Mutating a nanobody against UPF0250 protein CBE42_06990

A tyrosine, the only aromatic residue in the binding site, sat in a loop between a helix and a strand of the target, the gammaproteobacterial UPF0250 protein CBE42_06990. The binder was a nanobody, numbered here sequentially along its chain rather than by an antibody scheme. All structures and binding outcomes below were computer predictions, not measurements.

Target sequence: MNTENESLIDFPCDFPIKVIGKSDSDIDEHVVGILLKYVSTIYEGAVRSRRSKNGNYVALTITIKVTSQTQLDQIYQALGASDRVVMIL

Starting nanobody: EVQLVESGGGVVQPGGSLRLSCAASGSVSSINLAAWYRQAPGKQRELVALILSSGSTDSADSVKGRFTISRVNAKDTVYLQMNSLRPEDTALYYCYMWQYLRGTSYVYWGQGTLVTVSS

Folding the sequences together gives this model.
């Protein structure tokens, strides 16, 4: 998150979260399952995935509607706690 | 076209039990994630429980230990066993299914089934 302790994001907004995960099976539904605890739904077409060149990682882009910086911070914390998530961009 | 059909709602006394079911109809390939949501009057819709294709589950803290989600993958049927019901569980309960197919995600909602817990 930014180090200035102030959000420049105007809420509510559609926010594209980018996640790099291990390419073990079901990483996409694992990540969606985490997000569903914090957002009311994941909309049609909101999830895109791309496998890395060597197939070892999956890059997910998930567009979610976020309503506050607190919600966004909670989402980042929850994703970061997963051992299947390598990086959050 | 996939249609979700919920059943099992009704009126029960506090401490009672209900079992909700949700069946996907039509031509559905595989469903990755299924869930139950609920919406009480004047409140936002909230996640109650979810189940992954692996069988892994999770549930809201408010229902943990009382509600159990399960699924039958052969028919894409999802159940919610609700035990020790309380008045605050009164809500419209919605089935939700999510799948990732051909590089994009698809979402399906049911119309909802009403659960009323009152003495």
């Amino acid at each position: 998150m930014n180090t200035e302790n102030e959000s420049l994001i105007d809420f509510p907004c559609d926010f594209p979260i980018k996640v790099i995960g291990k390419s073990d099976s079901d990483i996409d539904e694992h990540v969606v399952g985490i997000l569903l605890k914090y957002v009311s739904t994941i909309y049609e077409g909101a999830v895109r995935s791309r496998r890395s060149k060597n197939g070892n990682y999956v890059a997910l882009t998930i567009t979610i509607k976020v309503t506050s910086q607190t919600q966004l911070d909670q989402i980042y914390q929850a994703l970061g706690a997963s051992d299947r998530v390598v990086m959050i961009l | 076209e996939v249609q979700l059909v919920e059943s099992g709602g009704g009126v029960v006394q506090p401490g009672g039990s209900l079992r909700l079911s949700c069946a996907a109809s039509g031509s559905v390939s595989s469903i990755n994630l299924a869930a139950w949501y609920r919406q009480a009057p004047g409140k936002q819709r909230e996640l109650v429980a979810l189940i992954l294709s692996s069988g892994s589950t999770d549930s809201a803290d408010s229902v943990k230990g009382r509600f159990t989600i399960s699924r039958v993958n052969a028919k894409d049927t999802v159940y919610l066993q609700m035990n020790s019901l309380r008045p605050e569980d009164t809500a419209l309960y919605y089935c939700y299914m999510w799948q990732y197919l051909r590089g994009t995600s698809y979402v399906y909602w049911g119309q909802g089934t009403l659960v009323t817990v009152s003495s």

At the start, the nanobody's CDR1 and CDR2 loops lay against the target helix, around E29 to K37. CDR3 reached from that helix across the target's Y43 loop to the strand at V47 to S49. Each mutant was made from, and compared with, the best design up to that point, called the parent.

Mutant 1. In the Y106H variant, predicted binding was stronger than in the parent. The CDR3 tyrosine had only rested against target E44, whereas histidine kept that contact and added a hydrogen bond. Its ring nitrogens can donate to a carboxylate, which may explain the gain. Binder Y100 also came to touch target R48. This mutant became the parent.

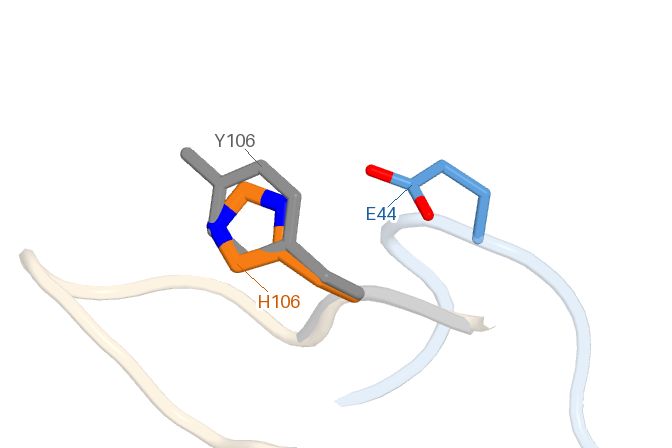
Y106H beside target E44, with the old side chain in gray, the new one in orange and the target in blue. Only one of the repeated predictions is pictured each time, with dashes for its possible hydrogen bonds; the discussion ignores those that don't recur across predictions.

Mutant 2. The Y100L, S105K form was predicted to perform far worse than the parent. In CDR3, Y100 had lain along the target strand and hydrogen-bonded to the backbone of S49, while S105 had bonded to the target backbone from G45 to V47. The mutant could not be placed reliably. A long lysine may fit poorly where serine had nestled against backbone, but neither mutation was tested alone.

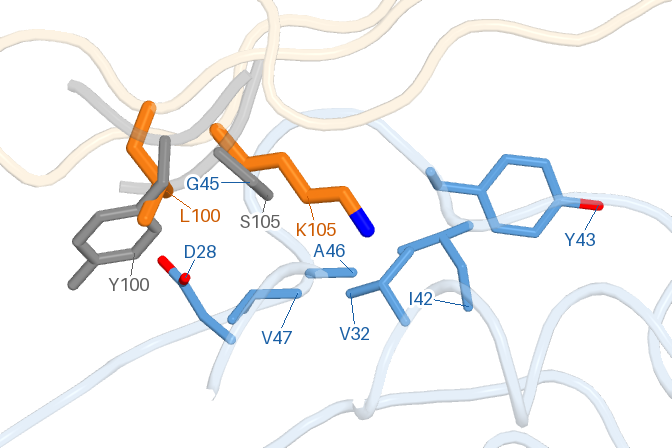
Y100L and S105K laid onto the parent's pose, near target D28, V32 and G45 to V47.

Mutant 3. L33S, Y96V and V107P together were strongly unfavorable for predicted binding. Binder L33, in CDR1, had touched target V32 and L36. In CDR3, Y96 had hydrogen-bonded to the backbone of target I42, and V107 had met target Y43 and bonded through its backbone to E44. No dependable arrangement emerged. Serine offers little hydrophobic surface, valine has no hydroxyl and proline has no backbone NH, so any of them could have contributed.

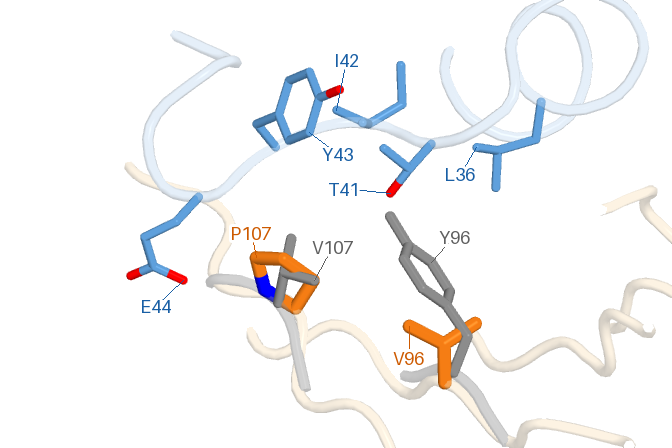
V107P and Y96V laid onto the parent's pose, near target L36 and T41 to E44.

Mutant 4. Adding D58L was predicted to make binding far weaker. The CDR2 aspartate had formed a salt bridge with target K37, which leucine only grazed. Elsewhere, binder W98 gained target I42 and binder Y100 lost target R48. The likely cost was leaving a purely hydrophobic side chain beside a charged lysine, with no polar interaction to replace the bridge.

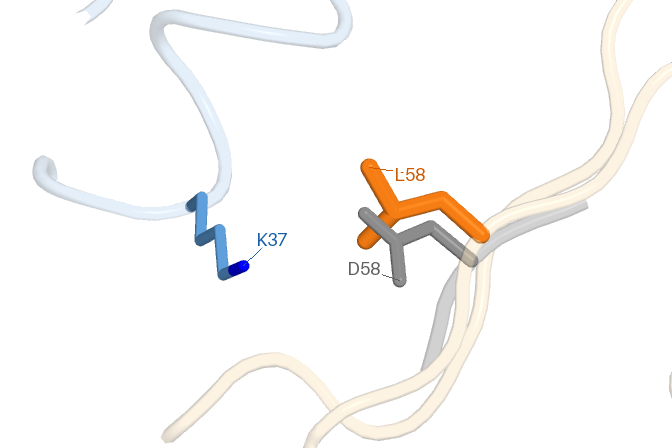
D58L beside target K37.

Mutant 5. With Y96P and V107L, the modelled association was far weaker than the parent's. These CDR3 positions had held the target loop at I42, Y43 and E44, and the mutant found no convincing position on the target. Proline could not reproduce the tyrosine's hydrogen bond and may have distorted the base of CDR3. The milder leucine substitution could not be judged separately.

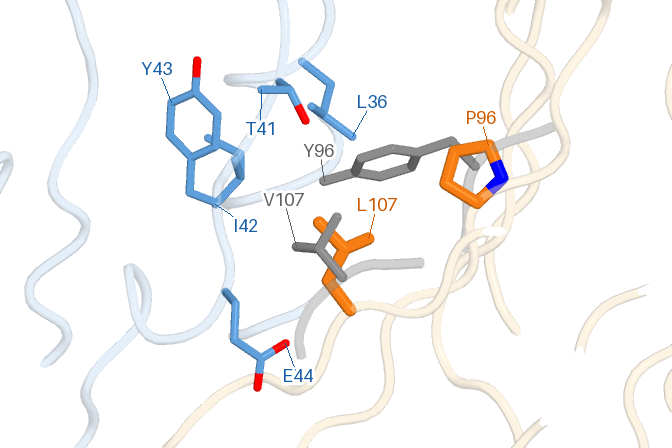
V107L and Y96P near target L36 and T41 to E44.

Mutant 6. The Y100V, S105N form outperformed the parent in the prediction. Valine gave up the tyrosine's contacts with the target strand and touched target D28 instead. Asparagine kept the serine's bonds to the target backbone from G45 to V47 and also reached the backbone of Y43; an amide, able to both donate and accept, suits such exposed peptide groups. Binder G103 and T104 now bonded to the backbone of target S49 and V47 respectively, and binder W98 traded target V47 for I42. The richer backbone pairing plausibly explained the gain, and both mutations were carried forward.

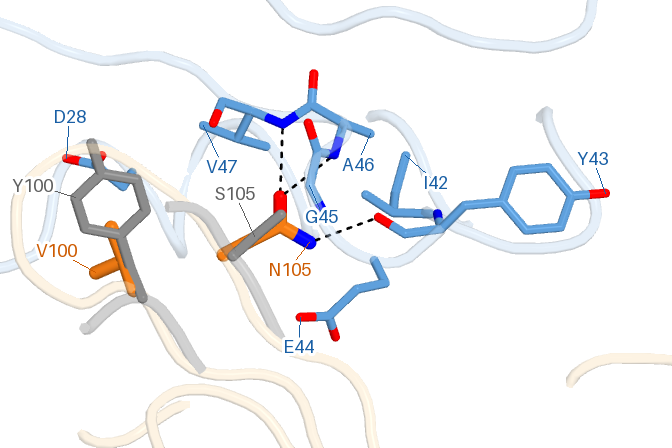
S105N and Y100V near target D28 and I42 to V47.

Mutant 7. The predicted effect of Y96L with H106V was strongly unfavorable. Leucine lost the bond to the backbone of target I42 and just brushed T41, while valine lost the bond to target E44 and hardly reached it. Binder V107 also lost its bond to target E44, and binder N32 its bond to target E29. These nonpolar replacements apparently loosened the hold on the target loop.

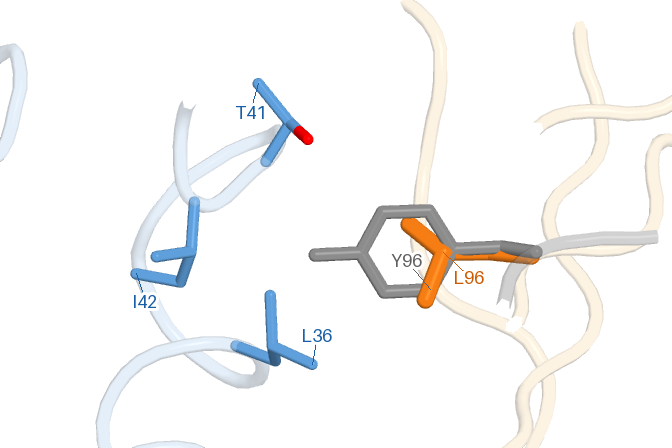
Y96L near target L36, T41 and I42.

Mutant 8. Introducing T104N and N105A was expected to weaken binding greatly. In the parent, these CDR3 neighbors had bonded to the target backbone, T104 at V47 and N105 at Y43 and G45 to V47. The mutant had no trustworthy pose. Alanine cannot make side-chain hydrogen bonds, which made it the natural suspect, though the threonine's loss may also have mattered.

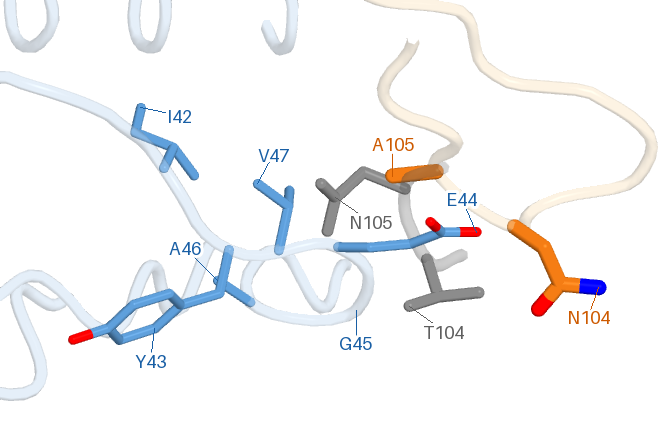
N105A and T104N near target I42 to V47.

Mutant 9. In the Y96I variant, computed binding was far weaker than in the parent. Isoleucine made no lasting contact with the target, so the bond to the backbone of I42 vanished. Binder N32, G103 and T104 also lost their bonds to target E29, S49 and V47 respectively. This single mutation suggested that the tyrosine's reach and hydroxyl helped seat the wider interface.

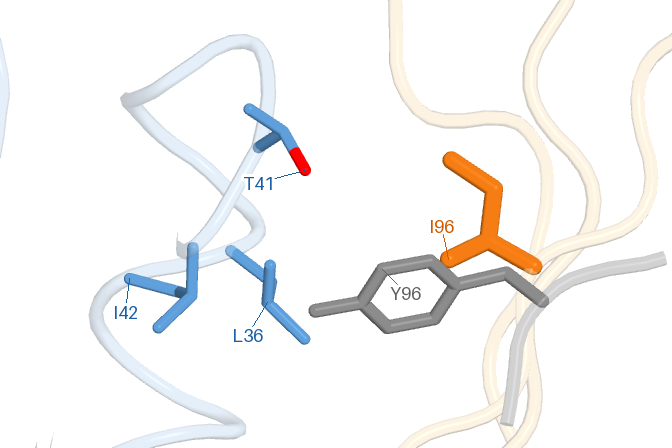
Y96I near target L36, T41 and I42.

Mutant 10. The form carrying L33E, L50I and S54T fared far worse than the parent in the model. Binder L33 had covered target V32 and L36, while in CDR2, L50 had only skimmed target G33 and L36, and S54 target E29. The mutant's placement was uncertain. Putting a charge against the helix's hydrophobic patch seemed the likeliest problem, since the other mutations were conservative.

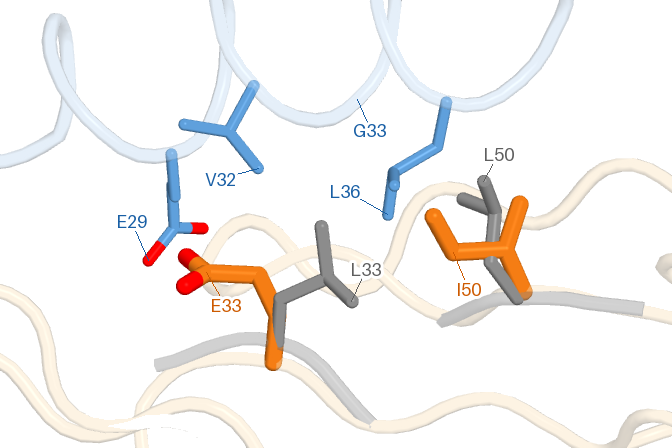
L33E and L50I laid onto the parent's pose, near target E29, V32, G33 and L36.

Mutant 11. S54L, D58Y and G103R proved highly unfavorable in the prediction. The nanobody shifted on the target, and none of the new residues held a consistent contact. Gone were the salt bridge from binder D58 to target K37, the backbone pairing of binder G103 with target S49, and the light touch of binder S54 on target E29. All the replacements were bulkier, but which one moved the binder was unclear.

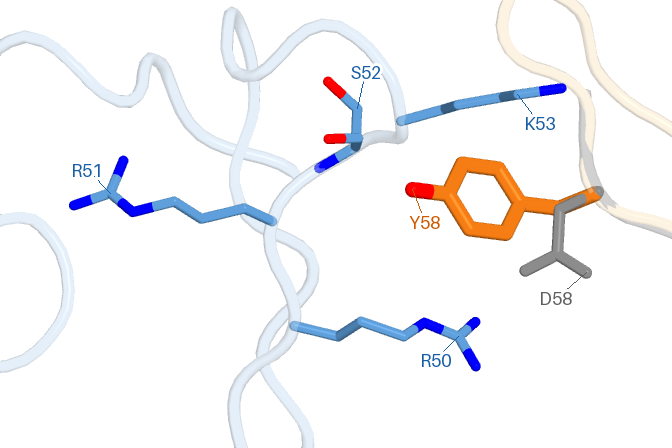
D58Y with the parent laid onto the new pose, near target R50, R51, S52 and K53.

Mutant 12. Adding S53E, D58F and T104I was predicted to leave binding much weaker. In CDR2, S53 had hydrogen-bonded to target E29 through both backbone and side chain, and D58 had paired with target K37; binder T104 had bonded to target V47. No reliable complex was obtained. Glutamate could be repelled by target E29 and nearby D26, and the other replacements each removed a polar group.

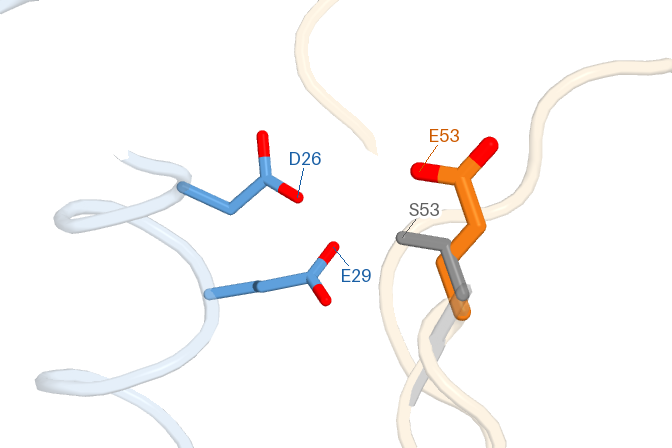
S53E near target D26 and E29.

Mutant 13. With S53T, N105S and H106Y, the predicted hold on the target was far weaker than the parent's. Threonine preserved the serine's bonds to target E29. The other mutations restored starting residues, giving up the bond from position 105 to target Y43 and that from 106 to target E44. Binder T104 also lost its bond to target V47. The reversions therefore looked responsible, although threonine was not tested alone.

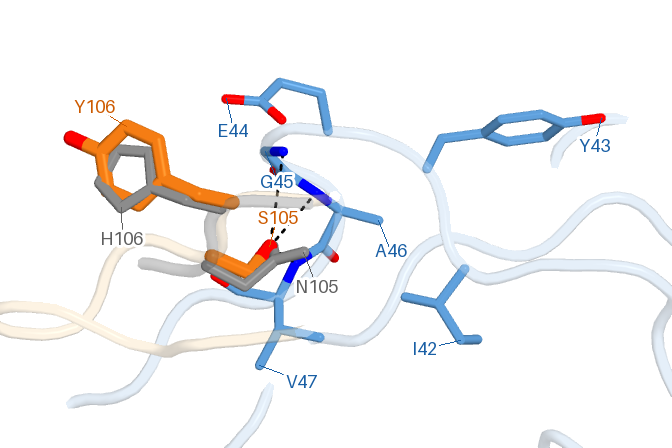
N105S and H106Y near target I42 to V47.

Mutant 14. The W98L, V107D form was computed to perform far worse than the parent. The CDR3 tryptophan had spanned target D28, E29, V32 and I42, and binder V107 had rested on target Y43 and E44. The model could not settle on a pose. Leucine would cover less surface, and aspartate would bring a negative charge next to target E44; either could have been costly.

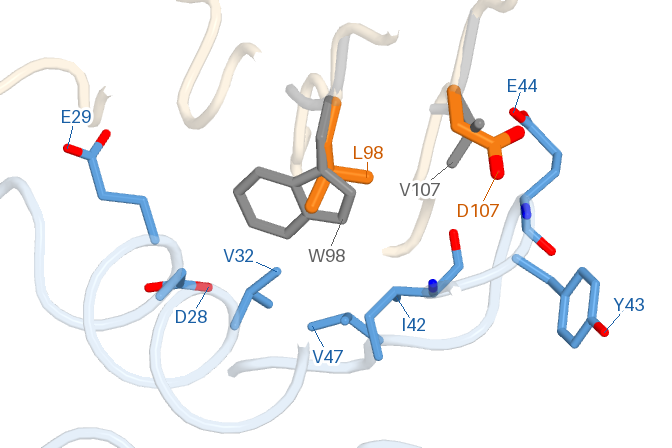
W98L and V107D laid onto the parent's pose, near target D28, E29, V32, I42 to E44 and V47.

Mutant 15. D58R, Q99R and V100L together were favorable for predicted binding. Arginine at 58 gave up the salt bridge but still lay against target K37, and it hydrogen-bonded to the backbone of target G33. The bridge was thus replaceable, perhaps provided another polar contact took over. Leucine at 100 kept target D28 and also reached S49. Neither residue at CDR3 position 99 contacted the target consistently, though added positive charge may have suited this acidic site. No mutation could be credited alone, and all were carried forward.

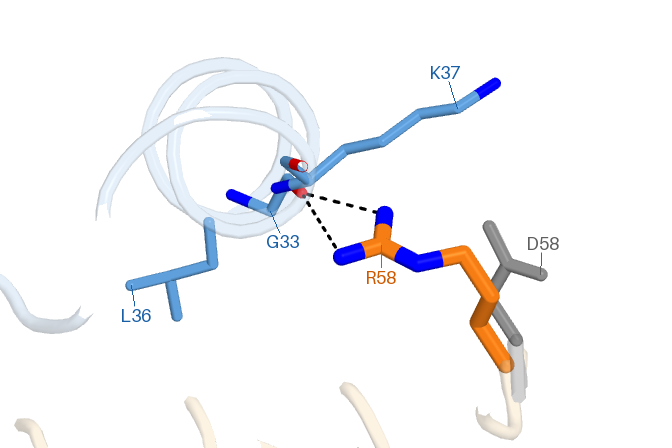
D58R near target G33, L36 and K37.

Mutant 16. Adding L50D and G103A was expected to weaken binding sharply. Binder L50 had by now settled against target L36, a contact that aspartate lost. Alanine kept the glycine's backbone bond to target S49. The contacts thus pointed toward the charge placed beside a hydrophobic residue, although strain from losing glycine could not be excluded.

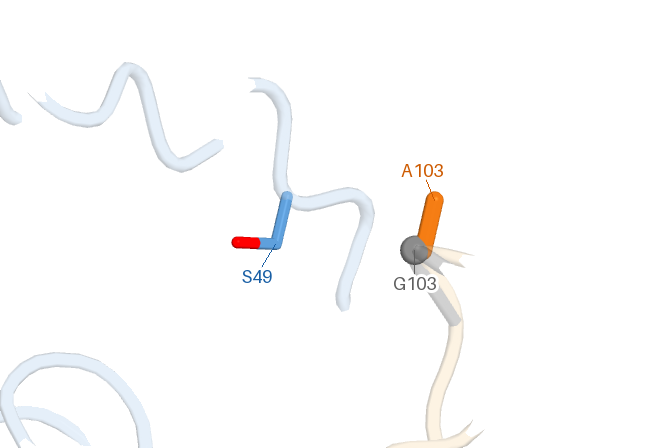
G103A beside target S49.

Mutant 17. In the Y96D variant, predicted binding fell far below the parent's. Aspartate lost the bond to the backbone of target I42 and formed no stable substitute. Binder L33 also left target L36, and binder W98 left target D28 and E29. With isoleucine and aspartate each failing alone, neither hydrophobicity nor polarity seemed sufficient without the tyrosine's length and shape.

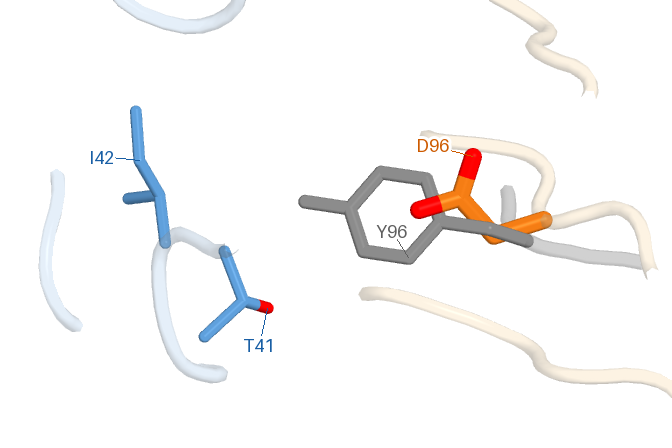
Y96D near target T41 and I42.

The best design overall was mutant 15, carrying D58R, Q99R, Y100L, S105N and Y106H relative to the start. It was predicted to bind far better than the starting nanobody, with a confidently modelled interface.

Final nanobody: EVQLVESGGGVVQPGGSLRLSCAASGSVSSINLAAWYRQAPGKQRELVALILSSGSTRSADSVKGRFTISRVNAKDTVYLQMNSLRPEDTALYYCYMWRLLRGTNHVYWGQGTLVTVSS

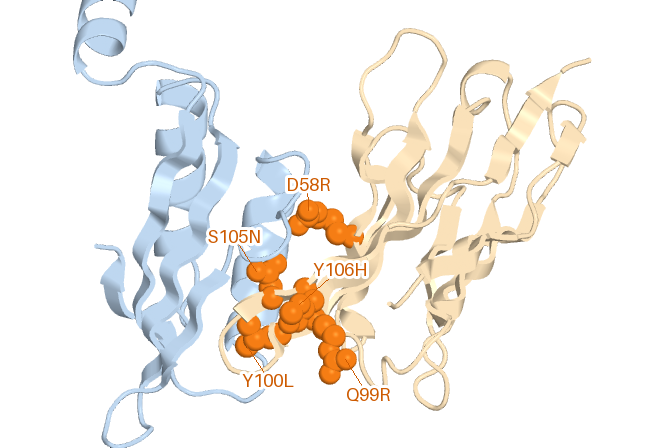
The whole final complex, with the target in pale blue, the binder in pale orange and the side chains that differ from the start as orange spheres.

The predictions favored a binder whose CDR3 hydrogen-bonded along the target's loop and strand. The clearest requirement was tyrosine at 96, reaching the backbone of target I42. Histidine was preferred to tyrosine at 106, facing target E44. The best designs also had asparagine at 105 against the target backbone, supported by binder G103, T104 and V107, and an aliphatic residue at 100 near target D28.

On the helix, the favored designs kept binder W98 over target V32, binder L33 and L50 against target L36, and binder N32 and S53 bonded to target E29, though none of these was mutated alone. Position 58 appeared to need a side chain able to make a polar contact, either aspartate with target K37 or arginine with the backbone of target G33. The predictions argued against replacing Y96 or putting leucine at 58 and, less directly, against stripping hydrogen-bonding groups from 104 to 106 or placing acidic residues beside target L36, E29 or E44.